Scientist: The target is large ribosomal subunit protein bL12 from Actinomycetes: MHAEPRAWSSTGAAARARRNEELLHSIEEMSLIDLADFVRAFEARFDVVSAGAPTVVSASGESAPAIEQQDEFDVVLQDAGNQKLRVIREVRALTNLGLSEAKDLVDSTPRPLLSKVSRETAERAKSQLERAGASVEVR
The starting binder is an antibody Fv: VH: EVKLEESGGGLVQPGGSMKLSCAASGFAFSEYFMDWVRQSPEKGLEWVAEIQDEFYDYAIHYAESVKGRFTVSRDDSKSSVYLQMNSLRAEDTGIYYCSGGAKKYWGQGTLVTVSA VL: QVVLTQSPGIMSASPGEKVTITCSASSSVLLMYWFQQKPGTSPKLWIYSTSNLASGVPARFRGSGSGTSYSLTISRMEAEDAATYYCQQIHNYPHTFGGGTKLEIK
Where do they meet?

Colleague: The heavy chain covers the target's helices and loop from L85 to E101, while the light chain reaches S115, K116 and R124. Binder residues carry H: or L:, target residues have no prefix, and numbering is sequential along each chain. Every structure and outcome here is a computed prediction, untested by experiment.

Scientist: Does H:F33->W leave the binder's affinity intact?

Colleague: Predicted affinity actually increases, by a lot. In CDR-H1, phenylalanine grazes R92 and N96, and tryptophan also reaches A93. The pose shifts, H:Y56 settles against R89, and L:H91 gains a hydrogen bond to the L94 backbone. Since the larger ring's own contacts are light, it may work by reseating the binder. This design becomes the parent sequence.

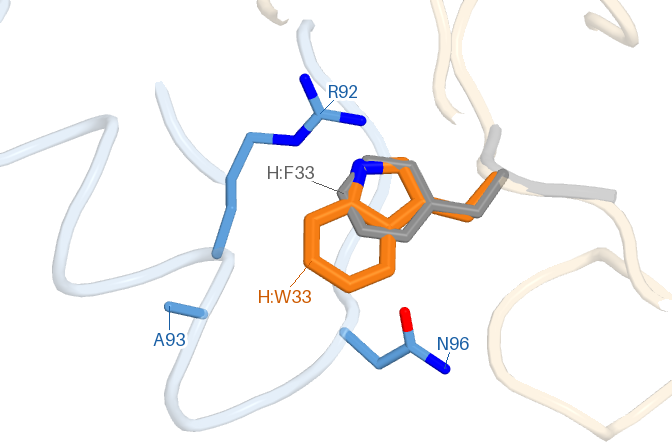
H:F33->W, with the old side chain gray, the new one orange, and target residues R92, A93 and N96 blue. In every panel, a dashed line is a polar contact in that particular model; a bond that most other predictions lack is treated as absent in the text.

Scientist: Explain what H:K104->M does to binding.

Colleague: It impairs predicted binding. This CDR-H3 lysine forms a salt bridge with E101, whereas neutral methionine finds no steady partner. L:N52 gains a hydrogen bond to the S115 backbone, but in this background that apparently fails to repay the lost charge pair. The parent sequence stays.

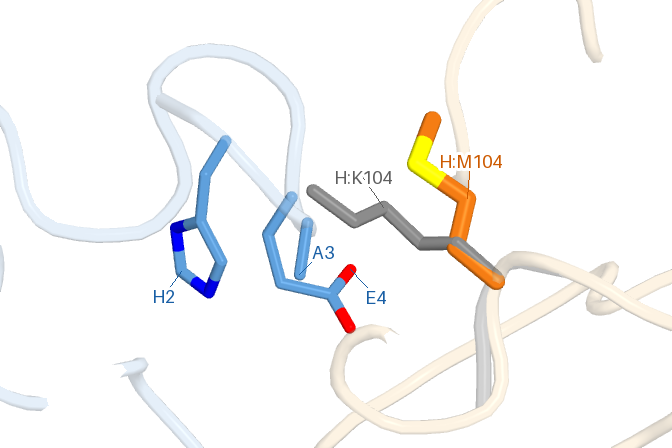
H:K104->M, with the old binder overlaid on the new pose and target residues H2, A3 and E4 drawn.

Scientist: After H:E54->G, how well does it bind?

Colleague: Less well, the prediction says, so the swap is dropped. Neither residue at this CDR-H2 position holds the target, yet the pose moves. Glycine's flexibility might loosen the loop carrying H:D53 and H:F55, which both contact the target.

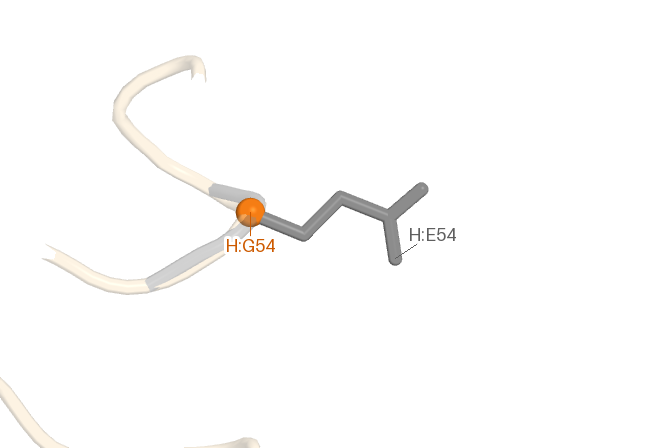
H:E54->G, with the old binder overlaid on the new pose and no target residue near enough to draw.

Scientist: Say whether H:Y32->E hurts or helps.

Colleague: It hurts predicted binding badly. The CDR-H1 tyrosine lies against L97 and G98 and hydrogen-bonds to E101. With glutamate, the binder cannot be placed reliably, so its contacts are unknown. Plausibly, the swap both strips a ring from the target loop and sets like charges side by side. Tyrosine stays.

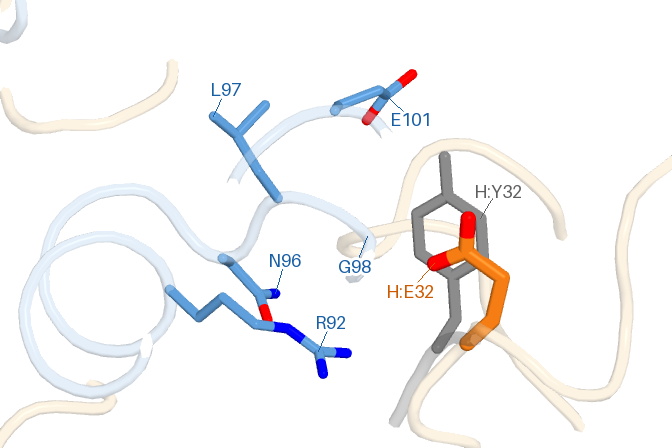
H:Y32->E beside target residues R92, N96, L97, G98 and E101.

Scientist: Is binding worse or better with H:Y32->H/H:W33->A/H:Y56->D?

Colleague: Far worse, as modelled. Histidine only skims R92, L97 and G98 and lacks the bond to E101, while alanine loses tryptophan's light contacts. In CDR-H2, aspartate forms salt bridges with R89 and R92, replacing tyrosine's packing against both and its bond to the R89 backbone. The pose shifts, adding some contacts but breaking the backbone pairing of H:E31 with L99. Charge pairs seem a poor substitute for large rings, though no single swap can be blamed. None is kept.

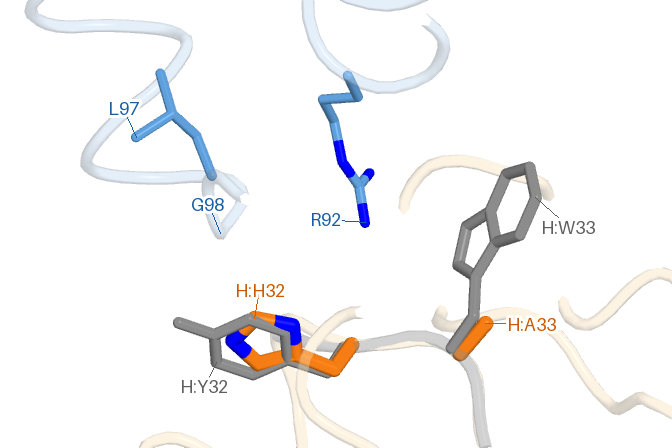
H:Y32->H/H:W33->A near target residues R92, L97 and G98, with the old binder overlaid on the new pose.

Scientist: Would it bind better or worse after H:E31->Q/H:F55->K/H:Y56->E?

Colleague: Much worse, by prediction. Glutamine preserves the hydrogen bonds of H:E31 but not its packing against L99. H:F55 rests on I88, R89 and L99, of which lysine keeps only L99. Glutamate at H:56 trades the ring's contacts for a salt bridge with R89. Lost nonpolar contact is a likely cause, although the swaps aren't separated. The parent sequence stands.

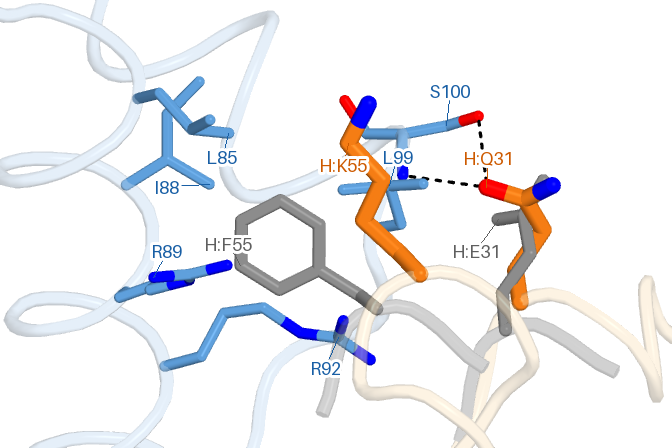
H:E31->Q/H:F55->K among target residues L85, I88, R89, R92, L99 and S100.

Scientist: Does H:K104->M/L:V29->A/L:H95->K leave affinity intact?

Colleague: Computed affinity in fact rises. Methionine again gives up the E101 salt bridge, and just brushes N96. In CDR-L1, valine grazes R124, whereas alanine hydrogen-bonds to it through its own backbone. Neither residue at L:95, in CDR-L3, has a steady contact. Elsewhere, H:E31 gains packing with G98, H:F55 with L85 and L:L31 with T121, while H:A102 leaves N96 and L:H91 loses its bonds to the target backbone.

Because H:K104->M alone is unfavorable, the gain presumably involves one or both light-chain swaps. All three enter the parent sequence.

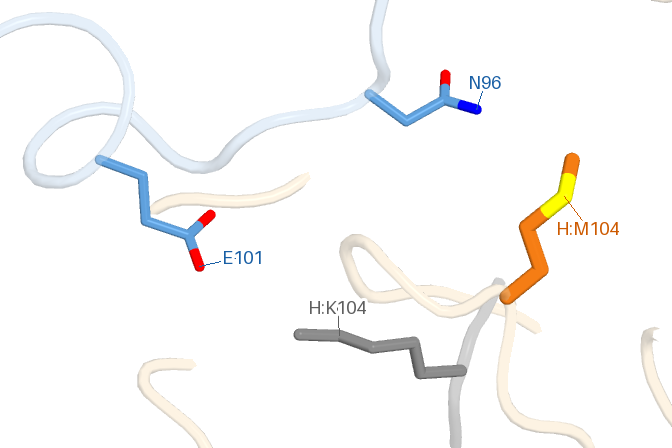
H:K104->M beside target residues N96 and E101.

Scientist: Explain what H:E31->D/L:L31->I/L:I90->T does to binding.

Colleague: It sharply impairs modelled binding. Aspartate retains glutamate's contacts with R92 and G98 through S100. L:L31 sits against T121, but isoleucine only skims T121 and L94, and threonine in CDR-L3 loses a faint contact with N96. These small differences don't readily explain so large a drop. The design is set aside.

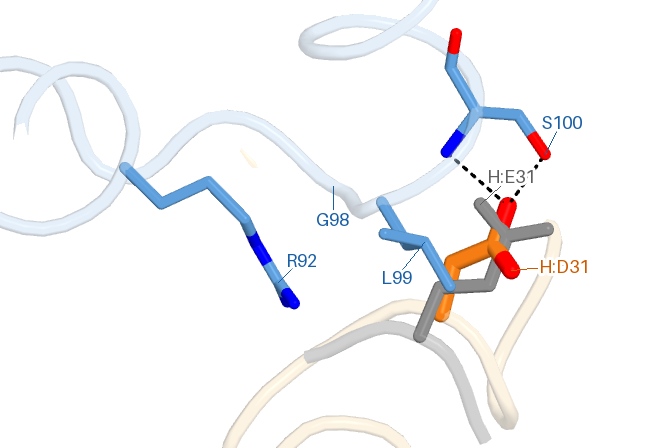
H:E31->D beside target residues R92, G98, L99 and S100.

Scientist: After H:M34->I, how well does it bind?

Colleague: It is expected to bind less well, so methionine stays. Neither residue has a steady target contact. Branched isoleucine might disturb how CDR-H1 is supported, but that is conjecture.

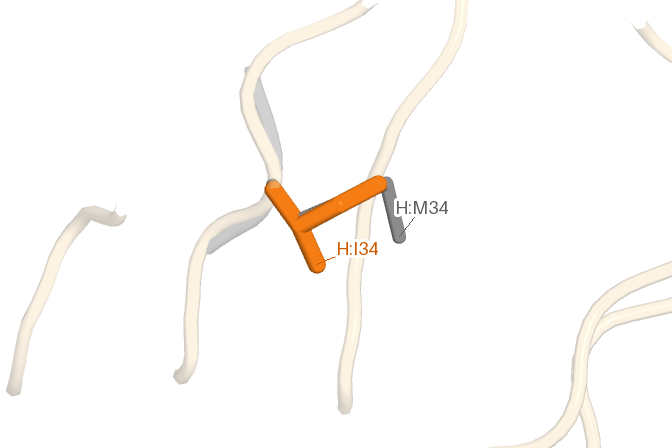
H:M34->I, with no target residue near enough to draw.

Scientist: Does H:Q52->R hurt or help?

Colleague: It helps predicted binding and joins the parent sequence. Neither glutamine nor arginine at this CDR-H2 position steadily engages the target, so the contacts leave the gain unexplained.

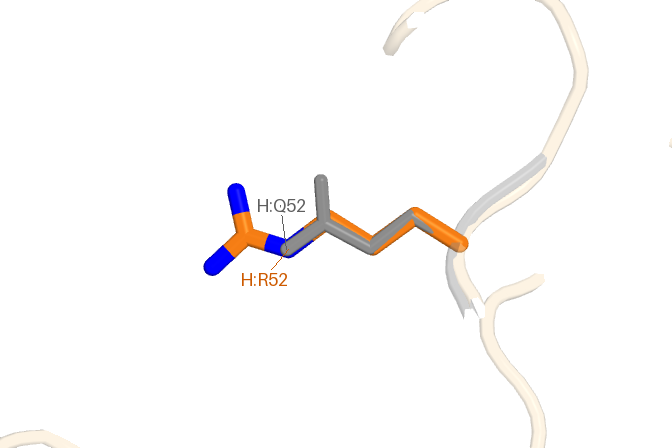
H:Q52->R, with the old binder overlaid on the new pose and no target residue within drawing range.

Scientist: Is binding worse or better with L:L30->I?

Colleague: Worse, as computed. Both residues hydrogen-bond to T121 through their backbone, but only leucine lies against R124. L:A29 also loses its bond to R124 and H:E31 its packing with S100, though L:S28 gains a bond to E120. Branching closer to the backbone may fit less well along the arginine's long side chain. Leucine is retained.

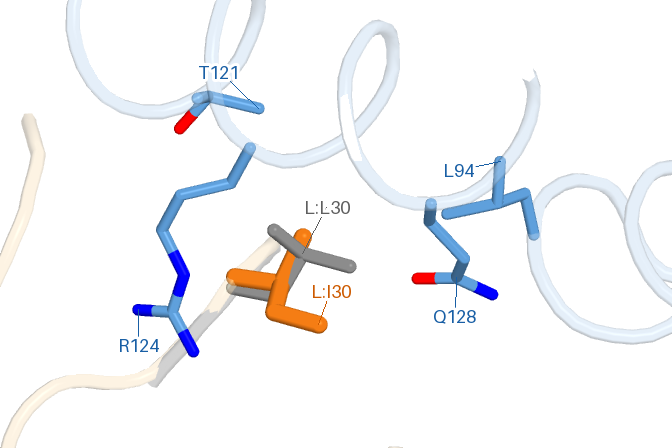
L:L30->I beside target residues L94, T121, R124 and Q128.

Scientist: Would it bind better or worse after L:S55->N?

Colleague: Neither; predicted binding is similar. Both of these small polar residues in CDR-L2 lack a steady target partner, which fits that result. The parent sequence keeps serine.

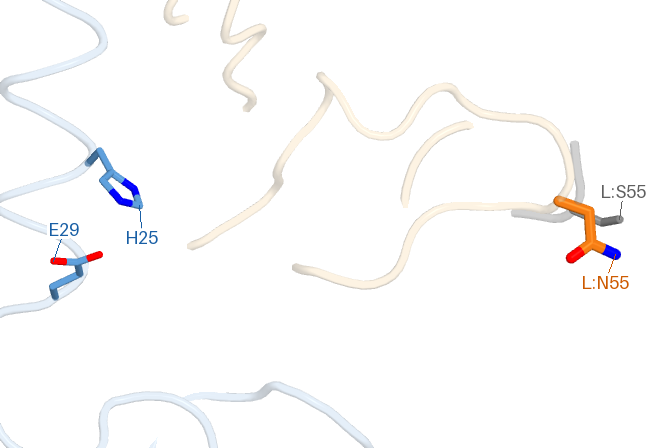
L:S55->N with target residues H25 and E29.

Scientist: Does L:S55->H leave affinity intact?

Colleague: Yes, expected affinity is about the same. Histidine makes no lasting contact either. H:F55 gains a backbone hydrogen bond to R89 without evident benefit, and the swap is not carried forward.

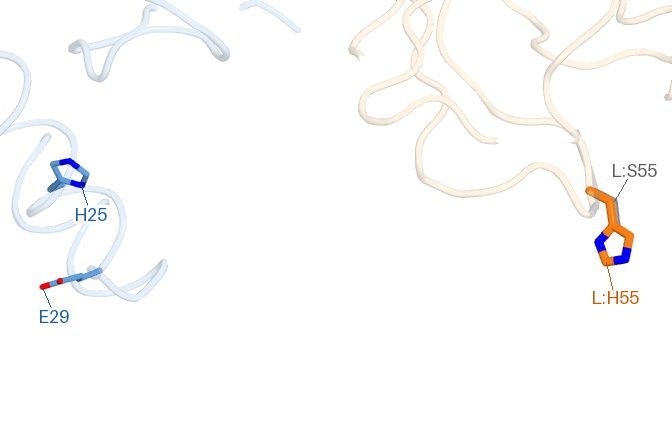
L:S55->H with target residues H25 and E29.

Scientist: Explain what L:L30->R/L:L31->F/L:Y48->I does to binding.

Colleague: It greatly impairs predicted binding, and no dependable pose emerges. In the parent sequence, the two leucines rest against R124 and T121, while framework residue L:Y48 has no steady target contact. Arginine might repel R124, phenylalanine might crowd the helix, or the framework swap might unsettle the loops. This design cannot distinguish those causes, and it is dropped.

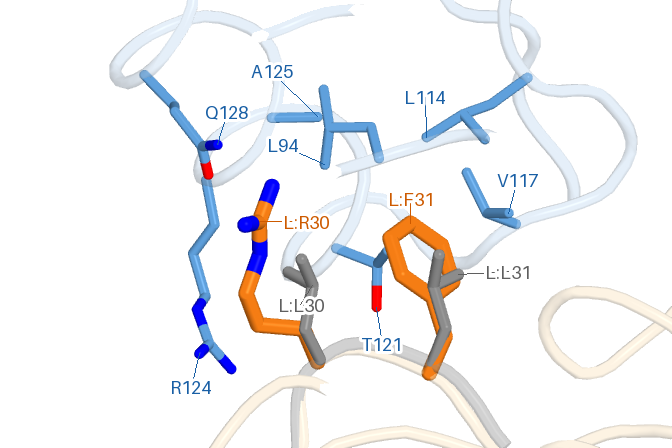
L:L30->R/L:L31->F overlaid on the parent's pose, near target residues including L94, T121, R124 and Q128.

Scientist: Which design comes out best overall?

Colleague: The one carrying H:F33->W/H:Q52->R/H:K104->M/L:V29->A/L:H95->K. It is predicted to bind far better than the start, with a confidently modelled interface.
Its sequence is: VH: EVKLEESGGGLVQPGGSMKLSCAASGFAFSEYWMDWVRQSPEKGLEWVAEIRDEFYDYAIHYAESVKGRFTVSRDDSKSSVYLQMNSLRAEDTGIYYCSGGAKMYWGQGTLVTVSA VL: QVVLTQSPGIMSASPGEKVTITCSASSSALLMYWFQQKPGTSPKLWIYSTSNLASGVPARFRGSGSGTSYSLTISRMEAEDAATYYCQQIHNYPKTFGGGTKLEIK

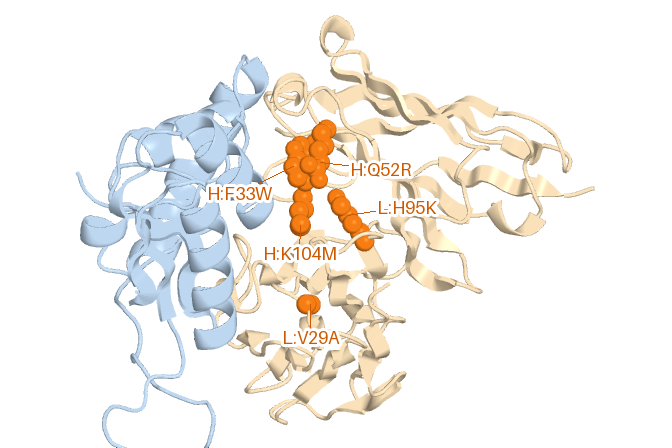
The whole final complex, with the target pale blue, the binder pale orange and side chains that differ from the start as orange spheres.

Scientist: So what does this target want from a binder?

Colleague: The predictions favor large aromatic side chains on the heavy chain: H:Y32 against L97 and G98 with a bond to E101, H:W33 on A93, H:F55 across L85, I88, R89 and L99, and H:Y56 along R89 and R92. Polar contacts accompany them, with H:D53 pairing with R92 and H:E31 hydrogen-bonding to R92, L99 and S100.

On the light chain, they favor leucines at L:30 and L:31 against R124 and T121, with the backbone of small L:A29 bonding to R124, though L:29 and L:31 are only changed alongside other positions. L:S51 and L:N52 hold the strand at K116 and S115, and L:H91 rests on L94.

Away from direct contact, they favor arginine at H:52 and tolerate asparagine or histidine at L:55. They argue against glycine at H:54, isoleucine at H:34 or L:30, methionine at H:104 as a lone swap and, above all, trading the heavy chain's rings for charged or small side chains, even where new salt bridges form.